Variants of a minibinder against an Arachis protein

The target was a beta-1,3-N-acetylglucosaminyltransferase family protein from Arachis, or possibly one domain of it.

Target sequence: MAAMNNKTIIILLFLALVSHCYSQCQLSDLRIEQKPTGVKVQGKQEWQVSITANCPCTFSNVILNCSGFQTVEPVDPSILRVQGQNGLLANGNAVSRSNPVTFRYARDTSFSFKLVNAQITCS

Starting binder sequence: QRYFILETPDGFSLRFDSPNIKISEVDGGLFLWDPRTKTGMWLLISDPERREELKRRAEEFVASQ

Folding the sequences together gives this model.
Amino acid sequence: MAAMNNKTIIILLFLALVSHCYSQCQLSDLRIEQKPTGVKVQGKQEWQVSITANCPCTFSNVILNCSGFQTVEPVDPSILRVQGQNGLLANGNAVSRSNPVTFRYARDTSFSFKLVNAQITCS
Amino acid sequence: QRYFILETPDGFSLRFDSPNIKISEVDGGLFLWDPRTKTGMWLLISDPERREELKRRAEEFVASQ
Repeated sequence: MAAMNNKTIIILLFLALVSHCYSQCQLSDLRIEQKPTGVKVQGKQEWQVSITANCPCTFSNVILNCSGFQTVEPVDPSILRVQGQNGLLANGNAVSRSNPVTFRYARDTSFSFKLVNAQITCS
Repeated sequence: QRYFILETPDGFSLRFDSPNIKISEVDGGLFLWDPRTKTGMWLLISDPERREELKRRAEEFVASQ
């Protein structure tokens, strides 16, 4: 086992403490995944998007970048409300391990949704 | 007002309800955190000028408490 000096040990302990303070959930634990359903809607591939939380905290007020998003299968605005270049997920309601959000859309290629904002509560 | 409120150009209103906000820079944005309530908010802004403006607004909110 390699010996470490006190400065390196202190730095590693500080990094571990910071990670532990935020370690219940990181932003990467809010997963946006999608796959083709194999169905065509008006000749376009249908895609299912799943937004899931892989951690014990709750994400809310989730906003996705939707710039250039177009679909021939309308998404229910209560699930994704697109306004300008962004979309509000589930009216800002919670996404948690027990409450994932899914929706479907149809276009020739998948759309790359990216997170813009997420609020987290870990109590 | 005890809230940090950000209104996006797209009309979304983001509220962070904490007088004890800790501000961290993260890849492509800011993370606001209140260890007392265990509530946080990631604000992902790729434009560095807008990110710095948001950081100043958050810092001004903290200082006004």

Every structure and outcome described here came from a model's prediction, not from an experiment.

Step 1. We began with glycine 40 to serine, in the binder's fifth strand, where the glycine formed a backbone hydrogen bond with the target's Ile120. For this mutation, predicted binding was far lower, and the starting design remained the running best. The variant could not be placed reliably on the target. Perhaps the closely paired backbones left little room for a side chain.

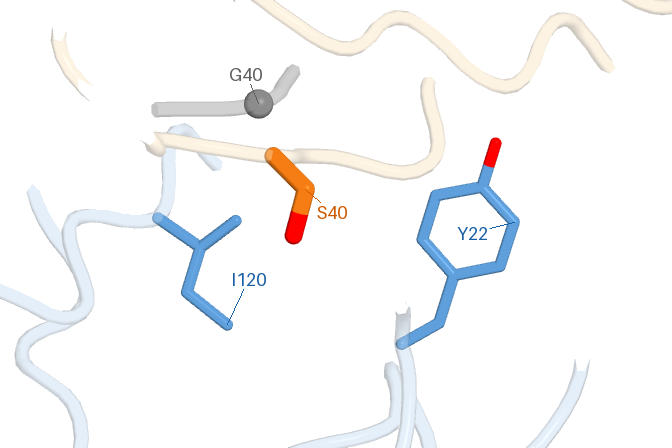
Glycine 40 to serine, overlaid on the earlier pose, with the old residue in gray, the new in orange, and the target's Tyr22 and Ile120 in blue. Each close-up shows one of several predicted models, with close polar atoms joined by dashes; the text counts only contacts that most of the models share.

Step 2. Next came phenylalanine 12 to serine, in the binder's second strand. The ring had rested against the target's Ile63, Gln83, Asn86, Gly87 and Leu88. The computed verdict on binding was much worse, and Phe12 stayed. No dependable bound arrangement emerged, probably because a small polar side chain could not cover the hydrophobic surface of Ile63 and Leu88.

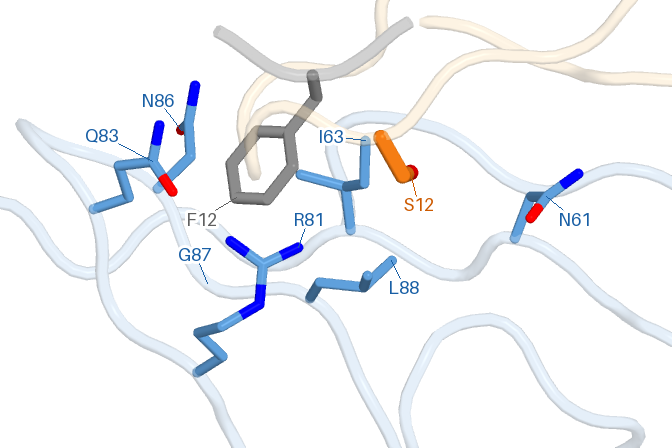
Phenylalanine 12 to serine, overlaid on the earlier pose near target residues Ile63, Gln83, Asn86 and Leu88.

Step 3. Threonine 39 to histidine changed a fifth-strand binder residue that lay against the target's Gln119. Predicted affinity was severely compromised, so the mutation was dropped. With the binder's position uncertain, there were no new contacts to interpret. Threonine's branched side chain favors strands, and a bulkier ring may have fitted this one poorly.

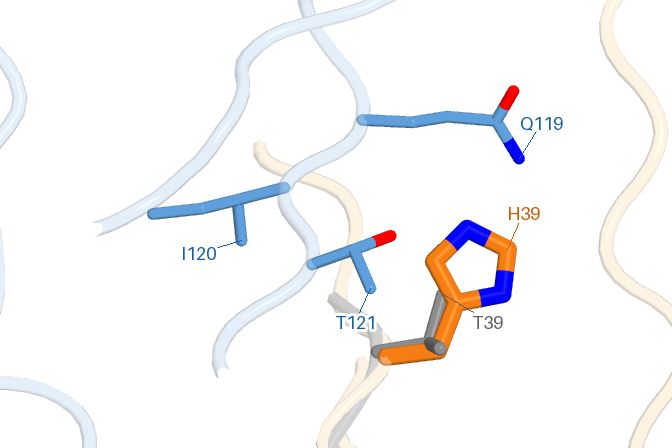
Threonine 39 to histidine, with target residues Gln119, Ile120 and Thr121.

Step 4. Further along that strand came tryptophan 42 to valine. The tryptophan had touched the target's Gln26, Leu27, Phe59, Ala118 and Ile120, and shared a backbone hydrogen bond with Ala118. Modelled binding came out far lower, leaving the running best unchanged. The prediction gave no trustworthy complex. Valine suits a strand, but it was presumably too small to span the surface that the indole ring had covered.

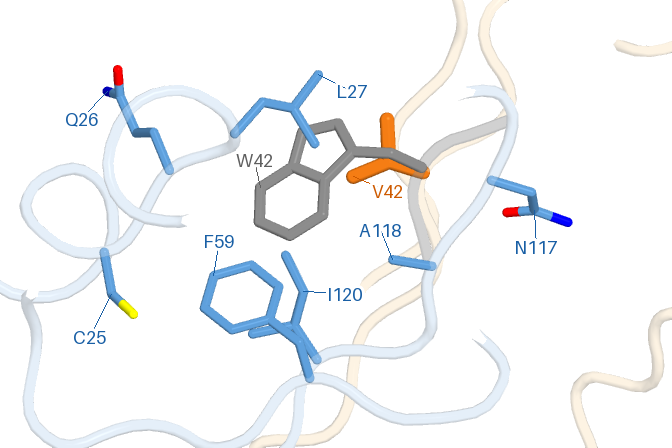
Tryptophan 42 to valine, among target residues Gln26, Leu27, Phe59, Ala118 and Ile120.

Step 5. Aspartate 10 to phenylalanine took us to a binder loop. The aspartate had hydrogen-bonded with the target's Gln83, Asn86 and the backbone of Gln85, and touched Gly84. The verdict was improved predicted binding, and this variant became the running best. Phe10 lay against the target's Ile63, Arg81, Gln83, Asn86, Gly87 and Leu88, while the binder's Phe12 traded Ile63, Gln83 and Asn86 for Asn61. Burying a ring on this partly hydrophobic patch probably outweighed the lost hydrogen bonds.

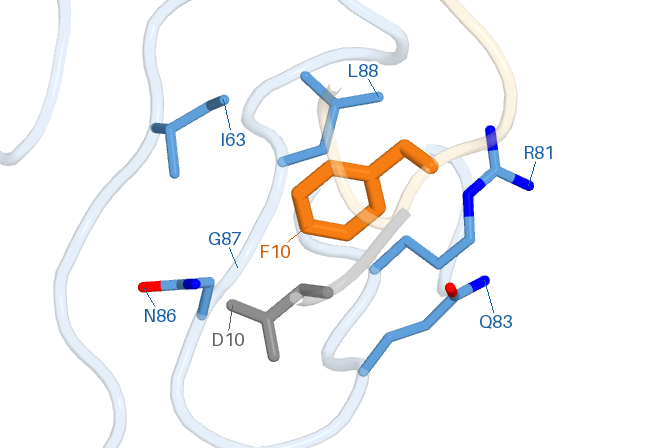
Aspartate 10 to phenylalanine, with the old binder overlaid on the new pose near target residues Ile63, Arg81, Gln83, Asn86 and Leu88.

Step 6. Leucine 44 to valine shortened a side chain in the binder's fifth strand. The leucine had contacted the target's Leu27, Leu115 and Val116, pairing its backbone with Val116. Expected affinity was compromised relative to the running best, and leucine was kept. Valine preserved both interactions with Val116 but no longer reached either leucine. That lost hydrophobic contact likely mattered, although contacts elsewhere also shifted.

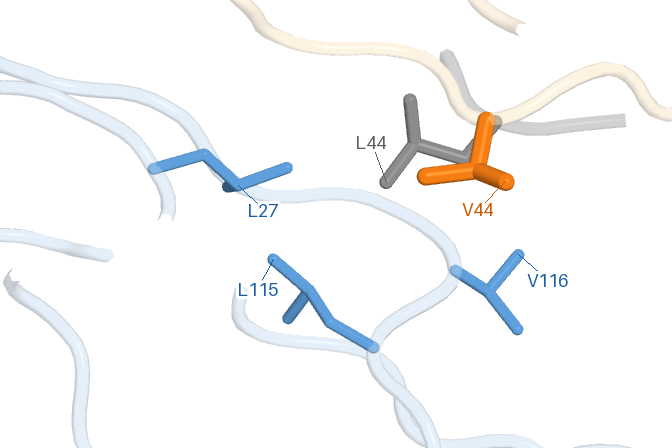
Leucine 44 to valine, with target residues Leu27, Leu115 and Val116.

Step 7. At the other end of that binder strand came lysine 38 to arginine. The lysine had leaned on the target's Cys122, and their backbones were hydrogen-bonded. Predicted binding held about steady, so the running best kept lysine. Arginine retained these interactions and added a hydrogen bond to the Cys122 backbone, to no evident benefit. The two long, positively charged side chains seemed interchangeable.

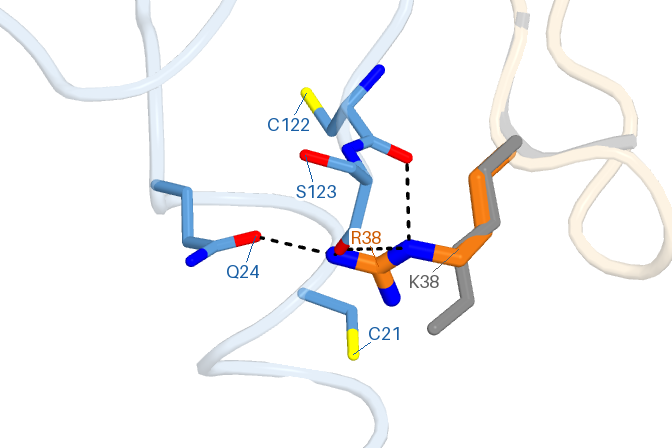
Lysine 38 to arginine, with target residues Cys21, Gln24, Cys122 and Ser123.

Step 8. Lysine 38 to methionine replaced the same binder residue, the partner of the target's Cys122, with an uncharged one. Binding was predicted to worsen sharply, and the mutation was set aside. Methionine kept both interactions with Cys122 and even reached the target's Tyr22, so the contacts did not explain the result. Since arginine was tolerated, positive charge or polarity may have been what counted.

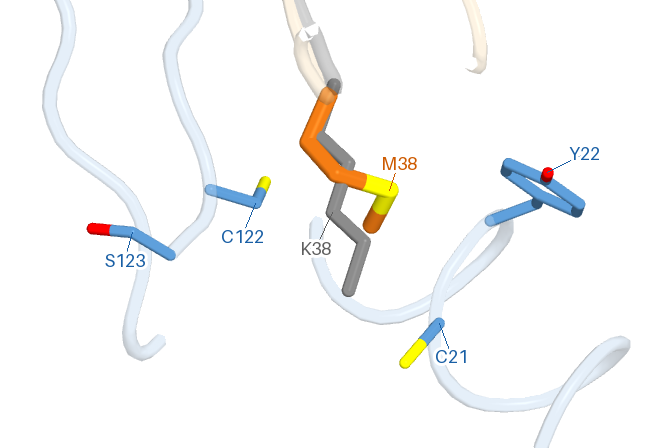
Lysine 38 to methionine, with target residues Cys21, Tyr22, Cys122 and Ser123.

Step 9. Glycine 40 to serine came up again, now in the binder carrying Phe10, where the glycine still paired with the backbone of the target's Ile120. Modelled affinity was compromised, and glycine stayed. The binder shifted, losing its backbone bonds to Ile120 and Cys122. Ser40 only grazed the target's Leu17, and the binder's Lys22 and Ser24 met the target's Phe14. This again suggested that the strand pairing could not accommodate a side chain here.

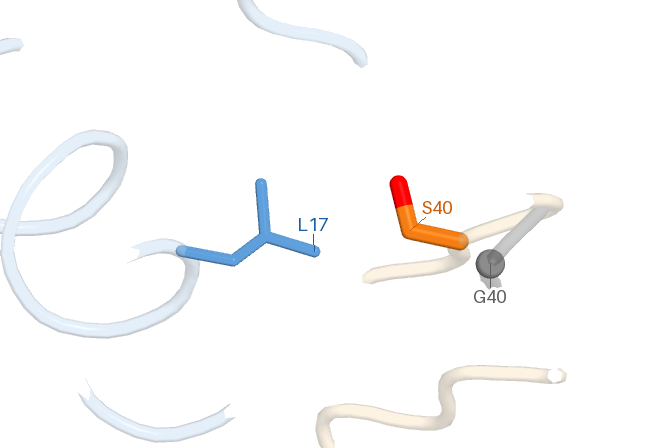
Glycine 40 to serine, with the old binder overlaid on the new pose near the target's Leu17.

Step 10. Next door in the binder came threonine 39 to methionine. In the running best, this threonine sat against the target's Thr121. Computed binding was lower, so threonine remained. Methionine merely brushed the target's Gln119, Ile120 and Thr121. As with histidine, a larger side chain seemed a poor substitute for a compact, strand-favoring one.

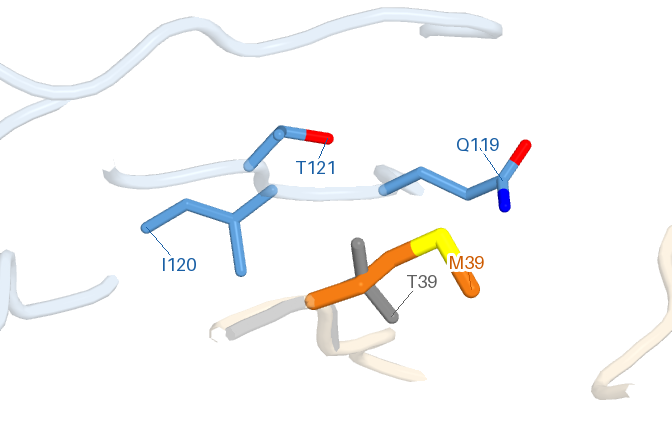
Threonine 39 to methionine, with target residues Gln119, Ile120 and Thr121.

Step 11. Phenylalanine 10 to leucine returned us to the binder loop, where the ring covered the target's Ile63, Arg81, Gln83, Asn86, Gly87 and Leu88. The predicted verdict on binding was worse, and Phe10 was retained. Leucine held much of the patch but lost Arg81 and Gly87, and the binder's Leu14 parted from the target's Asn61. The ring's breadth apparently mattered as well as its hydrophobicity.

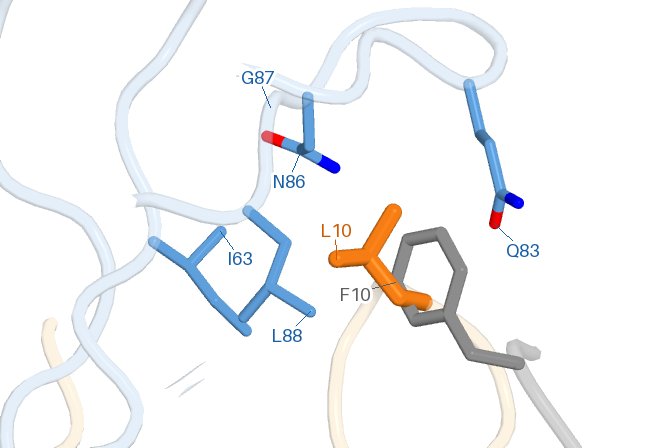
Phenylalanine 10 to leucine, with the old binder overlaid on the new pose near target residues Ile63, Gln83, Asn86, Gly87 and Leu88.

Step 12. Proline 9 to phenylalanine altered the binder's first strand, where the proline made only glancing contact with the target's Gln83 and Asn86. Predicted affinity was compromised, and the running best stood. The new ring met the target's Ile63 and Asn86, and the binder's Phe31 reached the target's Tyr22, so contacts alone did not account for the decline. Proline's rigidity may have helped position the neighboring Phe10.

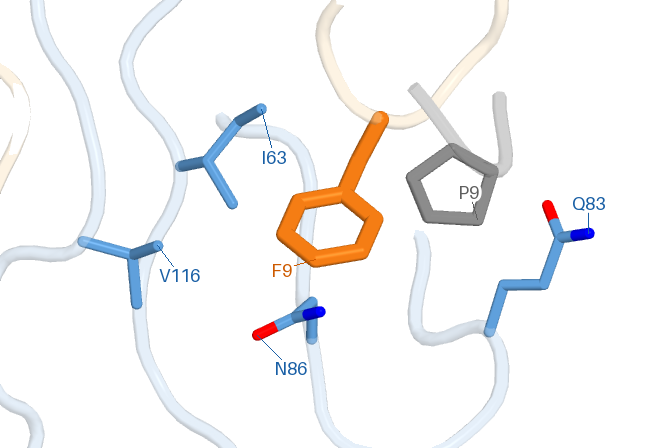
Proline 9 to phenylalanine, with target residues Ile63, Gln83, Asn86 and Val116.

Step 13. Tryptophan 42 to arginine put a charge into the binder's fifth strand. The tryptophan had contacted the target's Gln26, Leu27, Phe59 and Ile120, with a backbone bond to Ala118. Expected binding was lower, so tryptophan stayed. Arginine kept that bond, touched the target's Leu115 and formed a salt bridge with Asp29. However, the binder's Phe31 and Leu44 lost their respective contacts with Ile120 and Leu27. The salt bridge probably could not repay the lost hydrophobic packing.

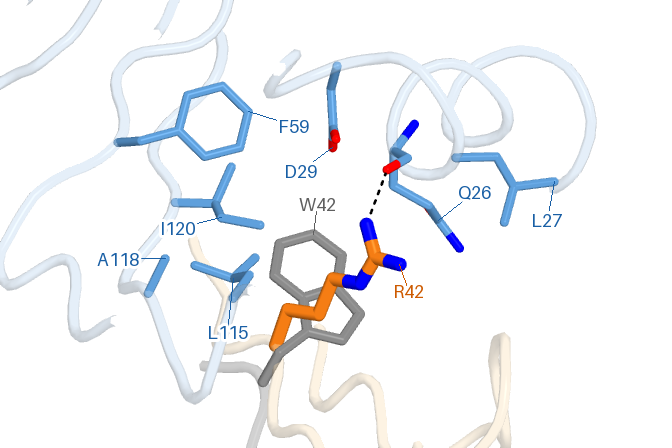
Tryptophan 42 to arginine, among target residues Leu27, Asp29, Phe59, Leu115, Ala118 and Ile120.

Step 14. In the binder's fourth strand, phenylalanine 31 to glutamine replaced a ring that rested on the target's Ile120. The computed verdict was weaker binding, and the mutation was not kept. Glutamine found no lasting contact with the target, although the binder's Leu14 picked up the target's Asn117. A polar amide was likely a poor cover for the nonpolar Ile120.

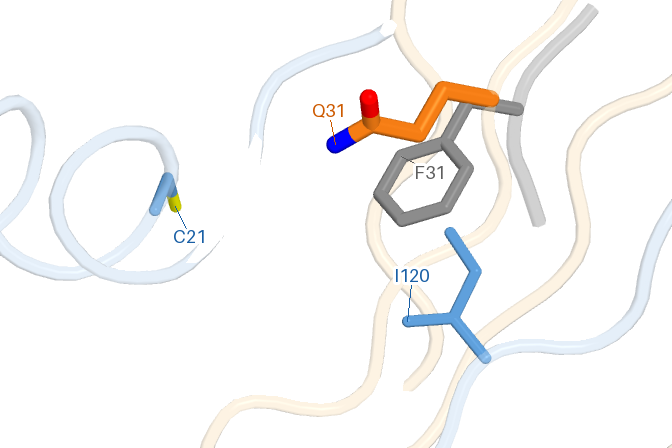
Phenylalanine 31 to glutamine, with target residues Cys21 and Ile120.

Step 15. Leucine 14 to histidine changed the binder's second strand, where the leucine touched the target's Asn61. Predicted affinity improved, and His14 joined Phe10 in the running best. The histidine itself only skimmed the target's Gln119. Elsewhere, the binder's Thr8 met the target's Asn117 and its Pro9 settled against Ile63 and Asn86, while its Trp42 lost Gln26, Phe59 and Ile120. The benefit may have come from this resettling, but the contacts offered no clear explanation.

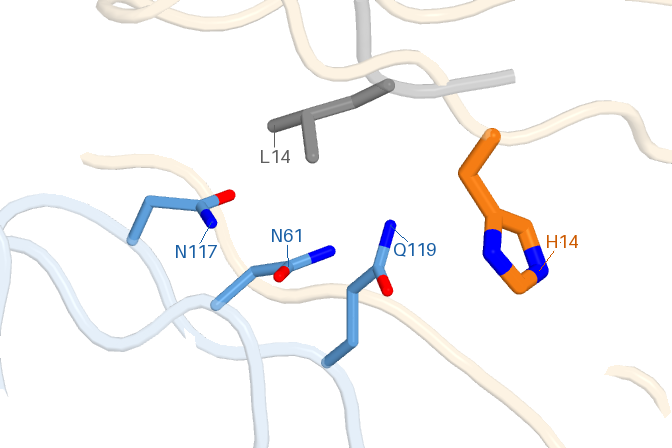
Leucine 14 to histidine, with target residues Asn61, Asn117 and Gln119.

Step 16. Threonine 8 to alanine trimmed the first-strand binder residue that now touched the target's Asn117. Modelled binding was far higher, and this variant became the running best. Alanine kept the contact, and the binder's Trp42 also reached Asn117. A smaller side chain may have allowed a closer fit, though so modest a change in contacts hardly explained the size of the gain.

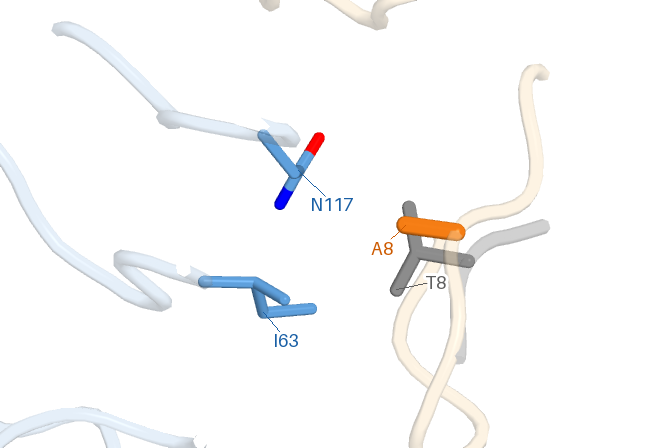
Threonine 8 to alanine, with target residues Ile63 and Asn117.

Step 17. Lysine 38 to arginine was repeated in this new binder background, where the lysine still touched the target's Cys122 and paired with its backbone. The predicted verdict on binding was about steady, and lysine remained. Arginine preserved those interactions, hydrogen-bonded to the target's Gln24 and touched Ser123. As before, extra polar contacts seemed to add little, perhaps because they competed with water.

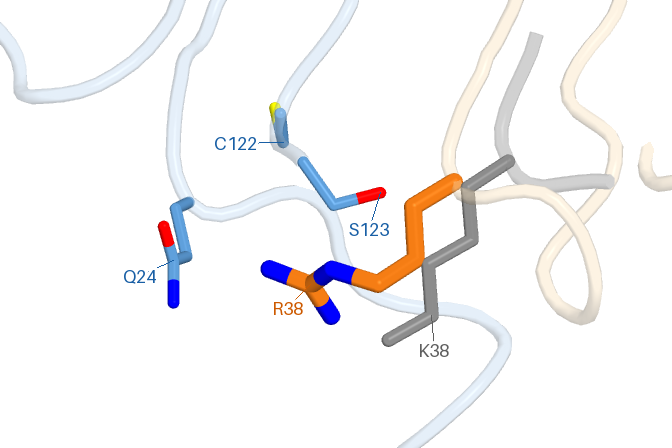
Lysine 38 to arginine, with target residues Gln24, Cys122 and Ser123.

The best design overall was therefore the one from step 16, carrying threonine 8 to alanine, aspartate 10 to phenylalanine and leucine 14 to histidine. Its predicted binding was far better than that of the start, and its interface was modelled with confidence.

Final binder sequence: QRYFILEAPFGFSHRFDSPNIKISEVDGGLFLWDPRTKTGMWLLISDPERREELKRRAEEFVASQ

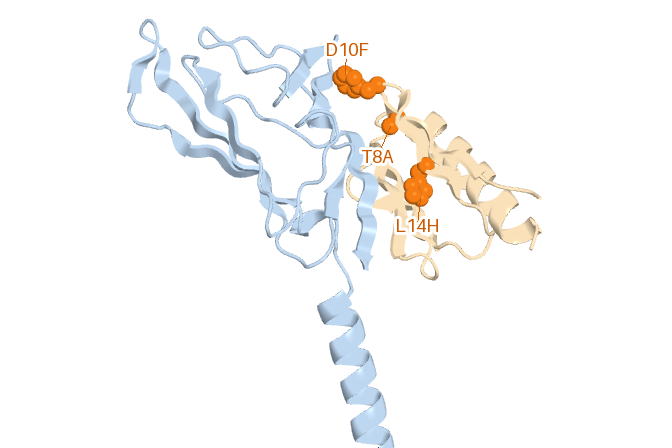
The whole final complex, with the target in pale blue, the binder in pale orange, and the side chains of binder residues Ala8, Phe10 and His14 as orange spheres.

So what did this target want from a binder? The predictions favored an antiparallel strand pairing, with binder residues 38, 40, 42 and 44 hydrogen-bonded to the backbones of the target's Cys122, Ile120, Ala118 and Val116. Along that binder strand they preferred lysine or arginine at 38, a compact threonine at 39, glycine at 40, a broad tryptophan at 42 near the target's Leu27, and leucine over the shorter valine at 44. Alongside, the binder's Phe31 and Trp33 gave aromatic cover to the target's Ile120, although Trp33 was never varied.

The predictions also favored phenylalanines at binder positions 10 and 12, over the target's Ile63 and Leu88. These went with proline at 9, a small alanine at 8 against the target's Asn117, and histidine over leucine at 14, possibly for indirect reasons. The things to avoid, on this computed evidence, were replacing the binder's interface rings with smaller or polar side chains, enlarging residues 9, 39 or 40, and removing the charge at 38. An added hydrogen bond, salt bridge or contact was no guarantee of better predicted binding.